The target was an SseB protein N-terminal domain-containing protein from Methanobrevibacter.

Target sequence: MEINIEELKKVTLYCPTYKVDDDMNFIAFGDENNFKIAVFTTEEKYEAGYEYLKLDQQEQEYSLYTTDMELFIELAVNDDGFSGLIVNLPEDNMIVDSEKLASLK

Starting nanobody, numbered sequentially along the chain: EVQLVESGGGLVQPGGSLRLSCTASGMISLILEMGWYRQAPGNQRELAATINRRGTITYADSVKGRFTISRDKNTVYLQMNSLKPEDTAVYYCHLDAIKSGRTLAEYWGQGTQVTVSS

Structure prediction before any mutation:
Amino acid sequence: MEINIEELKKVTLYCPTYKVDDDMNFIAFGDENNFKIAVFTTEEKYEAGYEYLKLDQQEQEYSLYTTDMELFIELAVNDDGFSGLIVNLPEDNMIVDSEKLASLK
Amino acid sequence: EVQLVESGGGLVQPGGSLRLSCTASGMISLILEMGWYRQAPGNQRELAATINRRGTITYADSVKGRFTISRDKNTVYLQMNSLKPEDTAVYYCHLDAIKSGRTLAEYWGQGTQVTVSS
């Protein structure tokens, strides 16, 4: 099976974010030096993850940030603390580590 | 802390040119977009020009063909030609960035005055 890297870079990702002061944070697991960001490949997967993570039951309000895979490829090259993506919780629960992402640059 | 340092404003006659520059400094993991917004007295701040991480450029209709935005690393430039009195405003550098891996933040410069008068 052959993967087209340029098509992979354009894959749309749906990312839950929440406001902290004047900034917005991705949902991340880990700490500042080793964290993975939660992303979803479709709006349906995002909605399922929203329910799974019980984001409607939190005090803070969550917003959808839509971007592409290339953003995270670039992030993996530029931020040593970023260790990868957790994709489509809970159904797929696929981890794409930052070394793999950076290799697609 | 991330800071934006602007330069290049001033007083110019109609038909003249100015070039603005803005350099972003500090801990930035990824620049998502840089650009220029402007605000005349009594008006809301409005987009003049932006350039994103993919190189996609957006201009306000009012400046198309007269202004040119470009970026070199952490510095954005706005070449303003054929200036009109309507271009008189404070021009603010704007940055959208990821500052610490998982944080999306925006920053504004202090503003530089551009005055076009005969």

All structures and binding effects described here were computed, and none was measured.

The first round made L30Q in the nanobody's CDR1, where the leucine lay against L71 and E74 of a target helix. Compared with the starting design, the variant showed a loss of predicted affinity. Q30 still touched E74 but traded packing on L71 for a hydrogen bond to its backbone. Binder S29 lost its hydrogen bond to target D79, although binder R54 gained contacts. A polar amide probably suited this hydrophobic spot poorly.

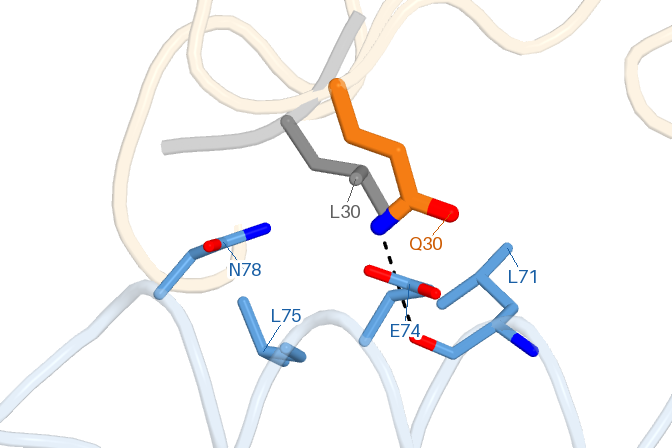
L30Q near L71, E74, L75 and N78, with the old side chain gray, the new one orange and target residues blue. Dashes in these pictures mark polar contacts in a single prediction; a bond that most other predictions lack is treated as absent in the text.

L30Y put an aromatic ring in place of the same leucine. In predicted binding, the advantage went to the starting design by a wide margin. No reliable pose emerged for Y30, so crowding against the helix was only a possible explanation.

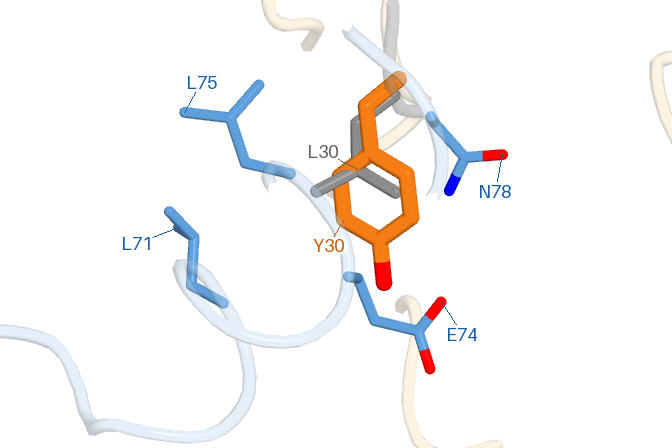
L30Y beside target L71, E74, L75 and N78.

R54K changed a CDR2 arginine that formed salt bridges with target D68 and E70. With this substitution, affinity was predicted to rise, and the variant became the working design. K54 kept the positive charge but bridged only D68, so the contacts did not explain the gain.

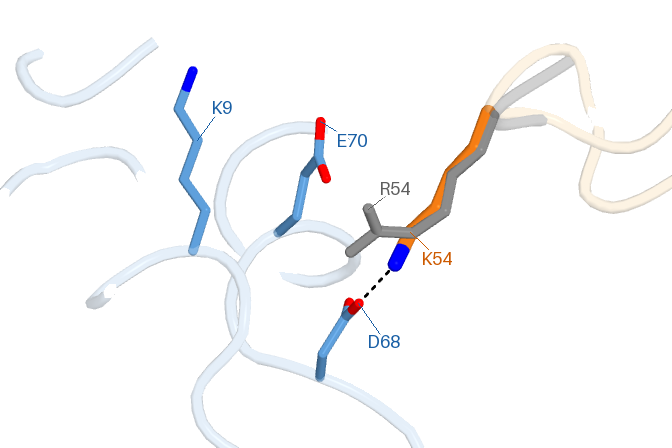
R54K with target K9, D68 and E70.

In CDR3, G101S replaced a glycine whose backbone hydrogen-bonded to target D79. Relative to the working design, the variant lost predicted affinity. S101 only grazed target F35 and D79, and the backbone bond was gone. In this setting, the loop apparently could not accommodate a side chain and keep that bond.

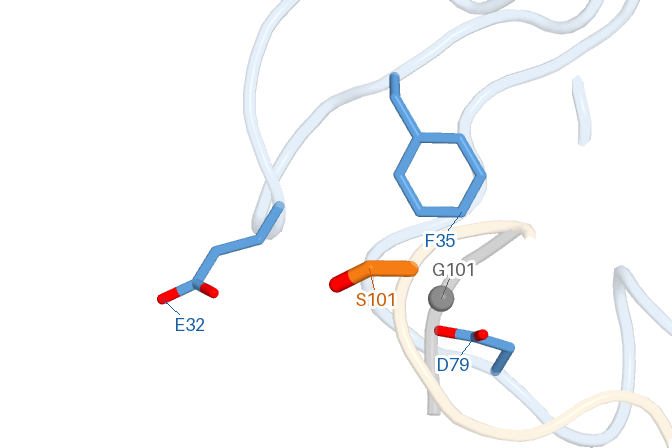
G101S near target E32, F35 and D79.

The next round combined S100H and L104Y in CDR3. S100 had only brushed target D79, whereas L104 paired backbones with target M24 and packed against M24, F26 and Y65. The prediction strongly favored the working design. H100 remained peripheral, and Y104 held M24 but lost F26 and Y65, while binder I98 left target L75. The lost hydrophobic packing was a plausible cause, though this round could not separate the substitutions.

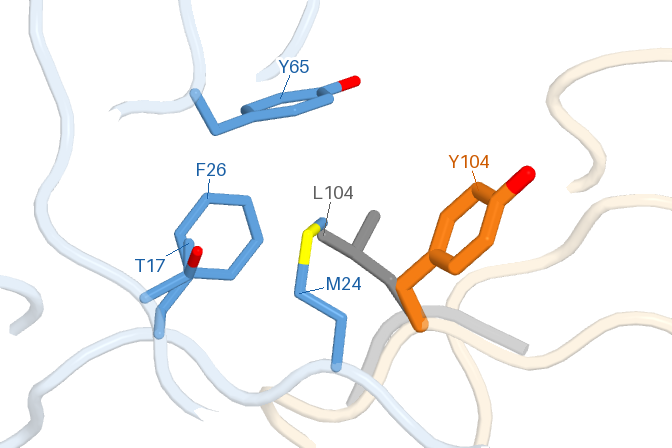
L104Y among target T17, M24, F26 and Y65.

L32Q and R102E came together. Binder L32, in CDR1, rested on target L71. R102, in CDR3, hydrogen-bonded to target Y18, paired backbones with F26 and packed on F26, A28 and F35. With both changes, modelled affinity fell sharply. Q32 kept L71 and added a hydrogen bond to target Y65, while E102 retained the backbone pairing but lost Y18 and F35. Those losses, or the new negative charge facing an acidic target, may have hurt, but neither substitution was tested alone.

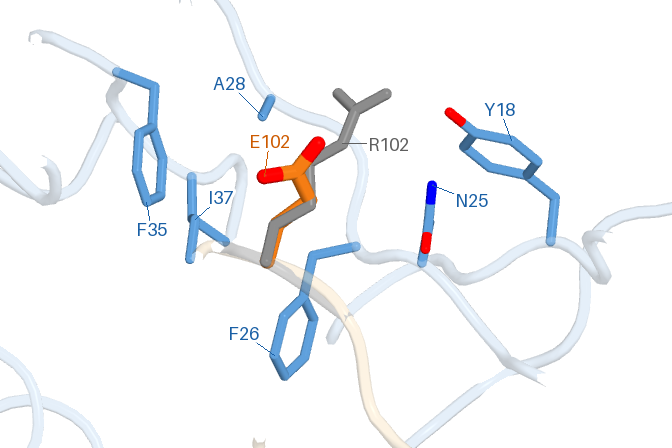
R102E with target Y18, F26, A28 and F35.

L104Y was then made by itself, again replacing the leucine seated on target M24, F26 and Y65. Against the working design, it showed a large loss of predicted affinity. Y104 kept M24 and Y65 but lost F26, and binder L32 came away from target L71. Tyrosine was thus enough to do the damage, probably because its rigid ring fitted this hydrophobic patch less well than leucine.

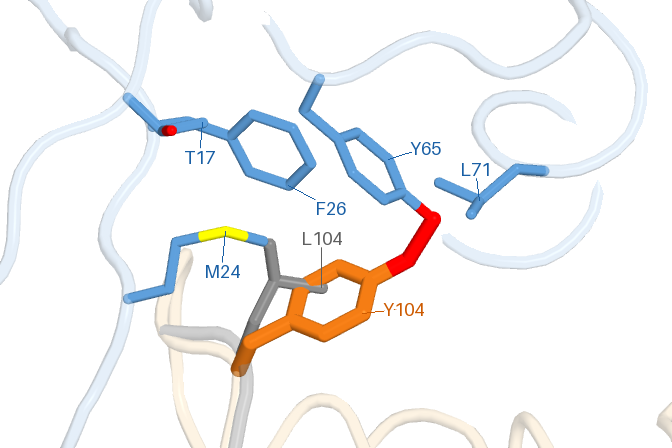
L104Y near target M24, F26, Y65 and L71.

L30I altered the branching of the CDR1 leucine, which in the working design touched target E74. The predicted result was about a tie, and leucine stayed. I30 reached target L71, E74 and L75, but binder L32 and I98 lost their packing on L71 and L75, respectively. Contacts seemed merely to have been redistributed, consistent with a position that accepted a medium-sized aliphatic side chain.

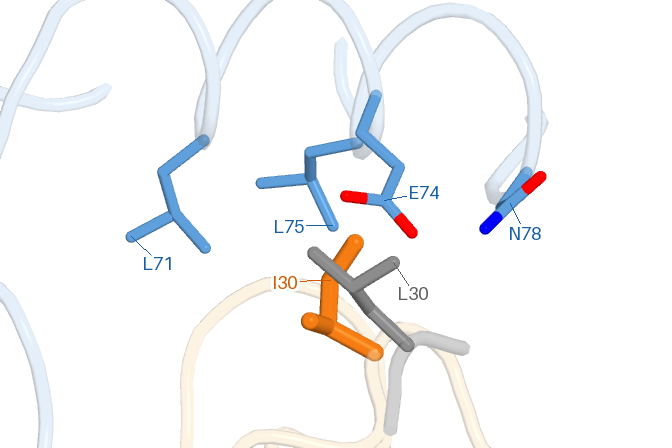
L30I against target L71, E74, L75 and N78.

S29K replaced a CDR1 serine that both touched and hydrogen-bonded to target D79. With lysine there, affinity was expected to drop steeply. K29 lay against D79 but formed neither a hydrogen bond nor a salt bridge. A short, well-placed hydroxyl apparently served this aspartate better than an opposite charge on a long chain.

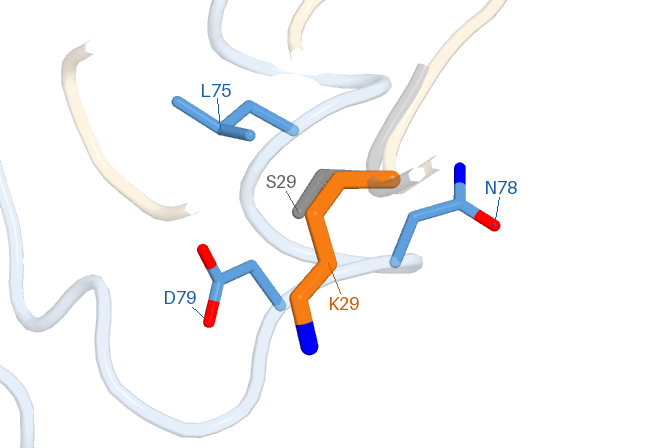
S29K beside target L75, N78 and D79.

R53F removed a CDR2 arginine that, in the working design, made salt bridges with target D68 and E74 and touched L71. The variant showed a gain in computed affinity and became the working design. F53 lay across E70, L71 and E74 of the target helix, and binder K54 now packed on E70 and formed a salt bridge with it. Covering the leucine and the glutamates' aliphatic stems was probably worth more than the arginine's exposed ion pairs.

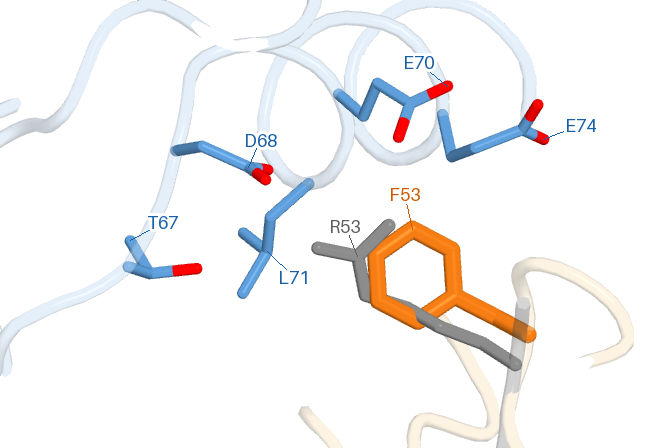
R53F with target D68, E70, L71 and E74.

G101S was repeated on this new background, where the glycine backbone still bonded to target D79. The predicted advantage went to the working design. S101 again lacked that bond and made only glancing contact with target E32, F35 and D79, suggesting that the change in CDR2 had not eased its fit.

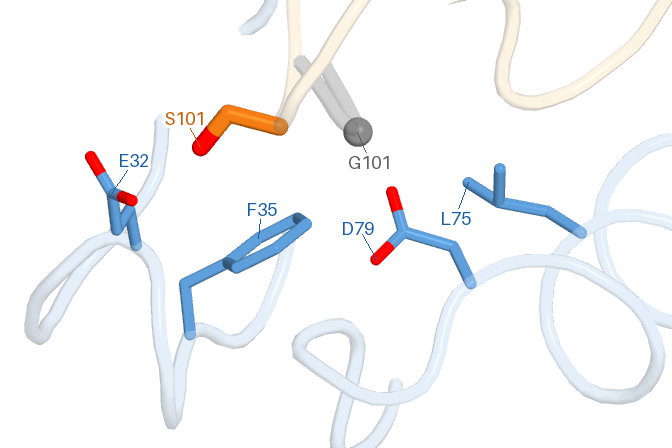
G101S near target E32, F35, L75 and D79.

K54G stripped away the CDR2 side chain that bridged target D68 and E70. Without it, predicted affinity fell markedly. G54 scarcely reached E70 and made no salt bridge. Since both arginine and lysine had engaged this acidic pair, the position appeared to need a positive charge.

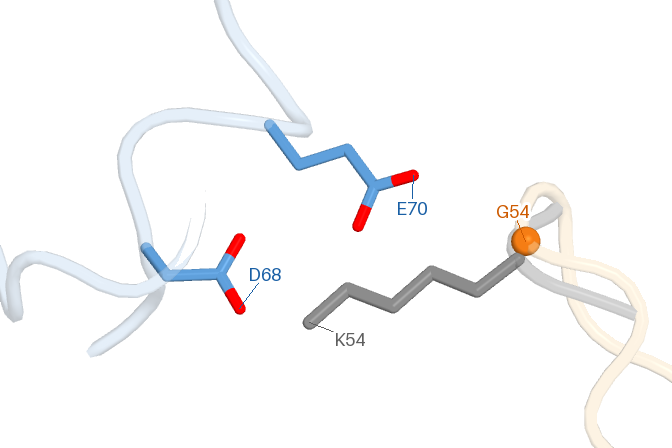
K54G facing target D68 and E70.

S100N and G101S were next made together in CDR3. S100 lay at the fringe of target F35 and D79, and G101 supplied the backbone bond to D79. Compared with the working design, the pair gained predicted affinity, and both were carried forward. N100 hardly touched the target, but S101 now hydrogen-bonded to D79 and packed on target G81 and F82, while binder R102 gave up packing on F26 and A28. Because G101S alone had fared worse, N100 may have helped the loop position the serine, although S100N was never tried separately.

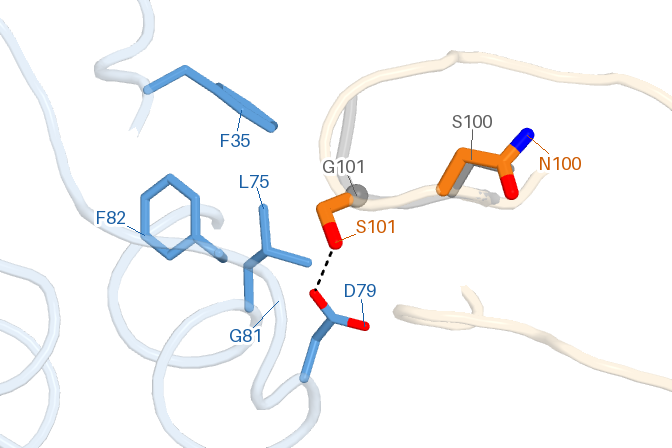
G101S and S100N with target F35, D79, G81 and F82.

S29G and R102I removed two hydrogen-bonding side chains, the serine directed at target D79 and the arginine that engaged Y18, F26 and F35. The prediction favored the working design by far. G29 made no lasting contact. I102 kept the backbone pairing with F26 and packed on target N25, A28, F35 and I37, but lost Y18, and binder S101 left G81 and F82. Extra hydrophobic contact seemingly could not replace the polar bonds, though the blame could not be divided.

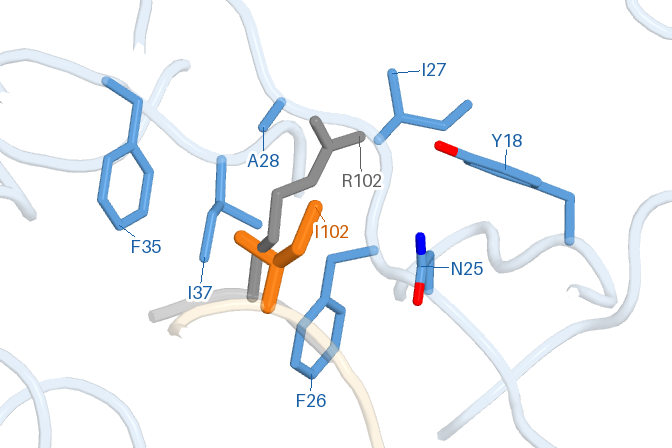
R102I among target Y18, F26, A28, F35 and I37.

F53K and S101N changed the ring lying on the target helix and the serine bound to target D79, G81 and F82. With this pair, modelled affinity declined greatly. K53 only skimmed E70 and L71. N101 hydrogen-bonded to target N78 instead of D79 and packed on L75, D80 and F82, while binder S29 also lost D79. Either the uncovered helix or the abandoned aspartate could have been responsible.

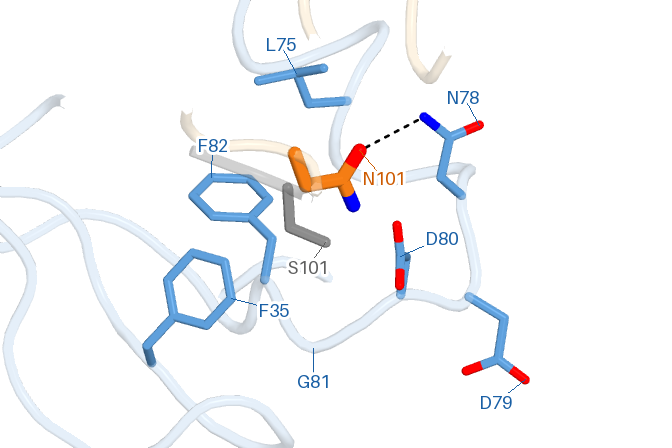
S101N near target L75, N78, D79, D80 and F82.

S29T and L30I modified adjacent CDR1 residues, the serine bonded to target D79 and the leucine now resting on E74 and L75. Relative to the working design, predicted affinity was lower. T29 touched D79 without a hydrogen bond, I30 packed on E74 and N78, and both binder I98 and S101 lost packing. Since L30I had been neutral on an earlier background, threonine was the likelier culprit, perhaps because its methyl group misaligned the hydroxyl.

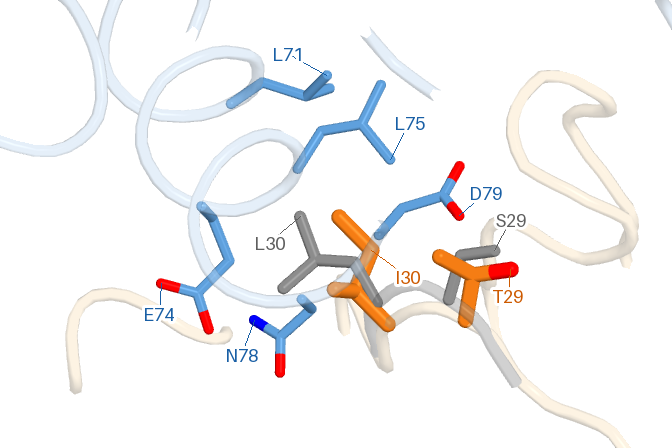
L30I and S29T with target E74, L75, N78 and D79.

S101T and E106D were paired in CDR3, where S101 engaged target D79, G81 and F82 and E106 barely reached target D23. Predicted binding came out roughly level, so neither was kept. T101 hydrogen-bonded to D79 through both side chain and backbone and packed on target F35 and F82, while D106 had no stable contact. Retaining a small hydroxyl-bearing residue probably preserved what mattered.

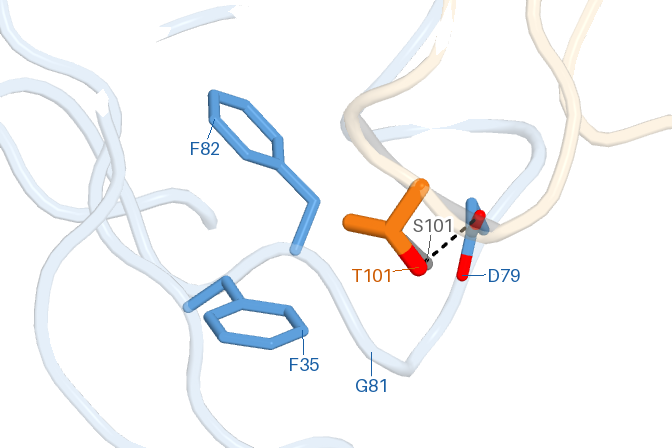
S101T with target F35, D79, G81 and F82.

The best design overall carried R53F, R54K, S100N and G101S. Its modelled interface was confident, and it was predicted to bind far better than the starting nanobody.

Final sequence: EVQLVESGGGLVQPGGSLRLSCTASGMISLILEMGWYRQAPGNQRELAATINFKGTITYADSVKGRFTISRDKNTVYLQMNSLKPEDTAVYYCHLDAIKNSRTLAEYWGQGTQVTVSS

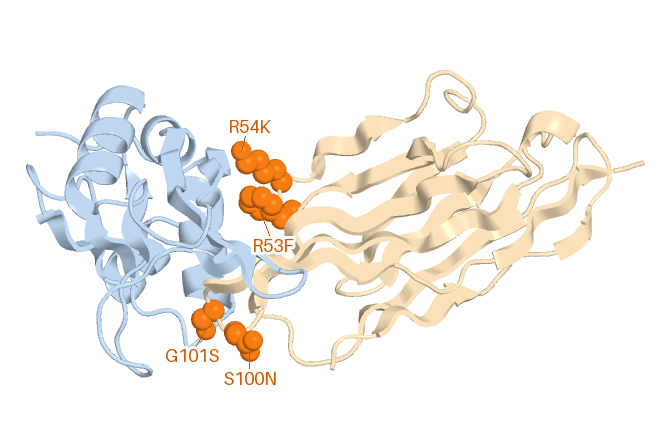
The final complex, with the target pale blue, the binder pale orange and side chains that differ from the start as orange spheres.

The predictions favored a binder that covered the target helix around L71 and L75 with hydrophobic side chains: leucine or isoleucine at 30 and phenylalanine at 53, supported by L32 and I98. Target D68 and E70 called for a positive charge at binder 54, preferably lysine. Target D79 was best served by small hydrogen-bonding residues, serine at 29 and serine or threonine at 101, the latter position benefiting only alongside N100. Along the target strand, the favored designs kept R102 on Y18 and F26 and L104 on M24, F26 and Y65, with the unvaried K99 and T103 engaging D23 and N25. The predictions argued against tyrosine at 30 or 104, glutamine at 30, glycine at 54 and lysine at 29, and, less directly, against replacing R102.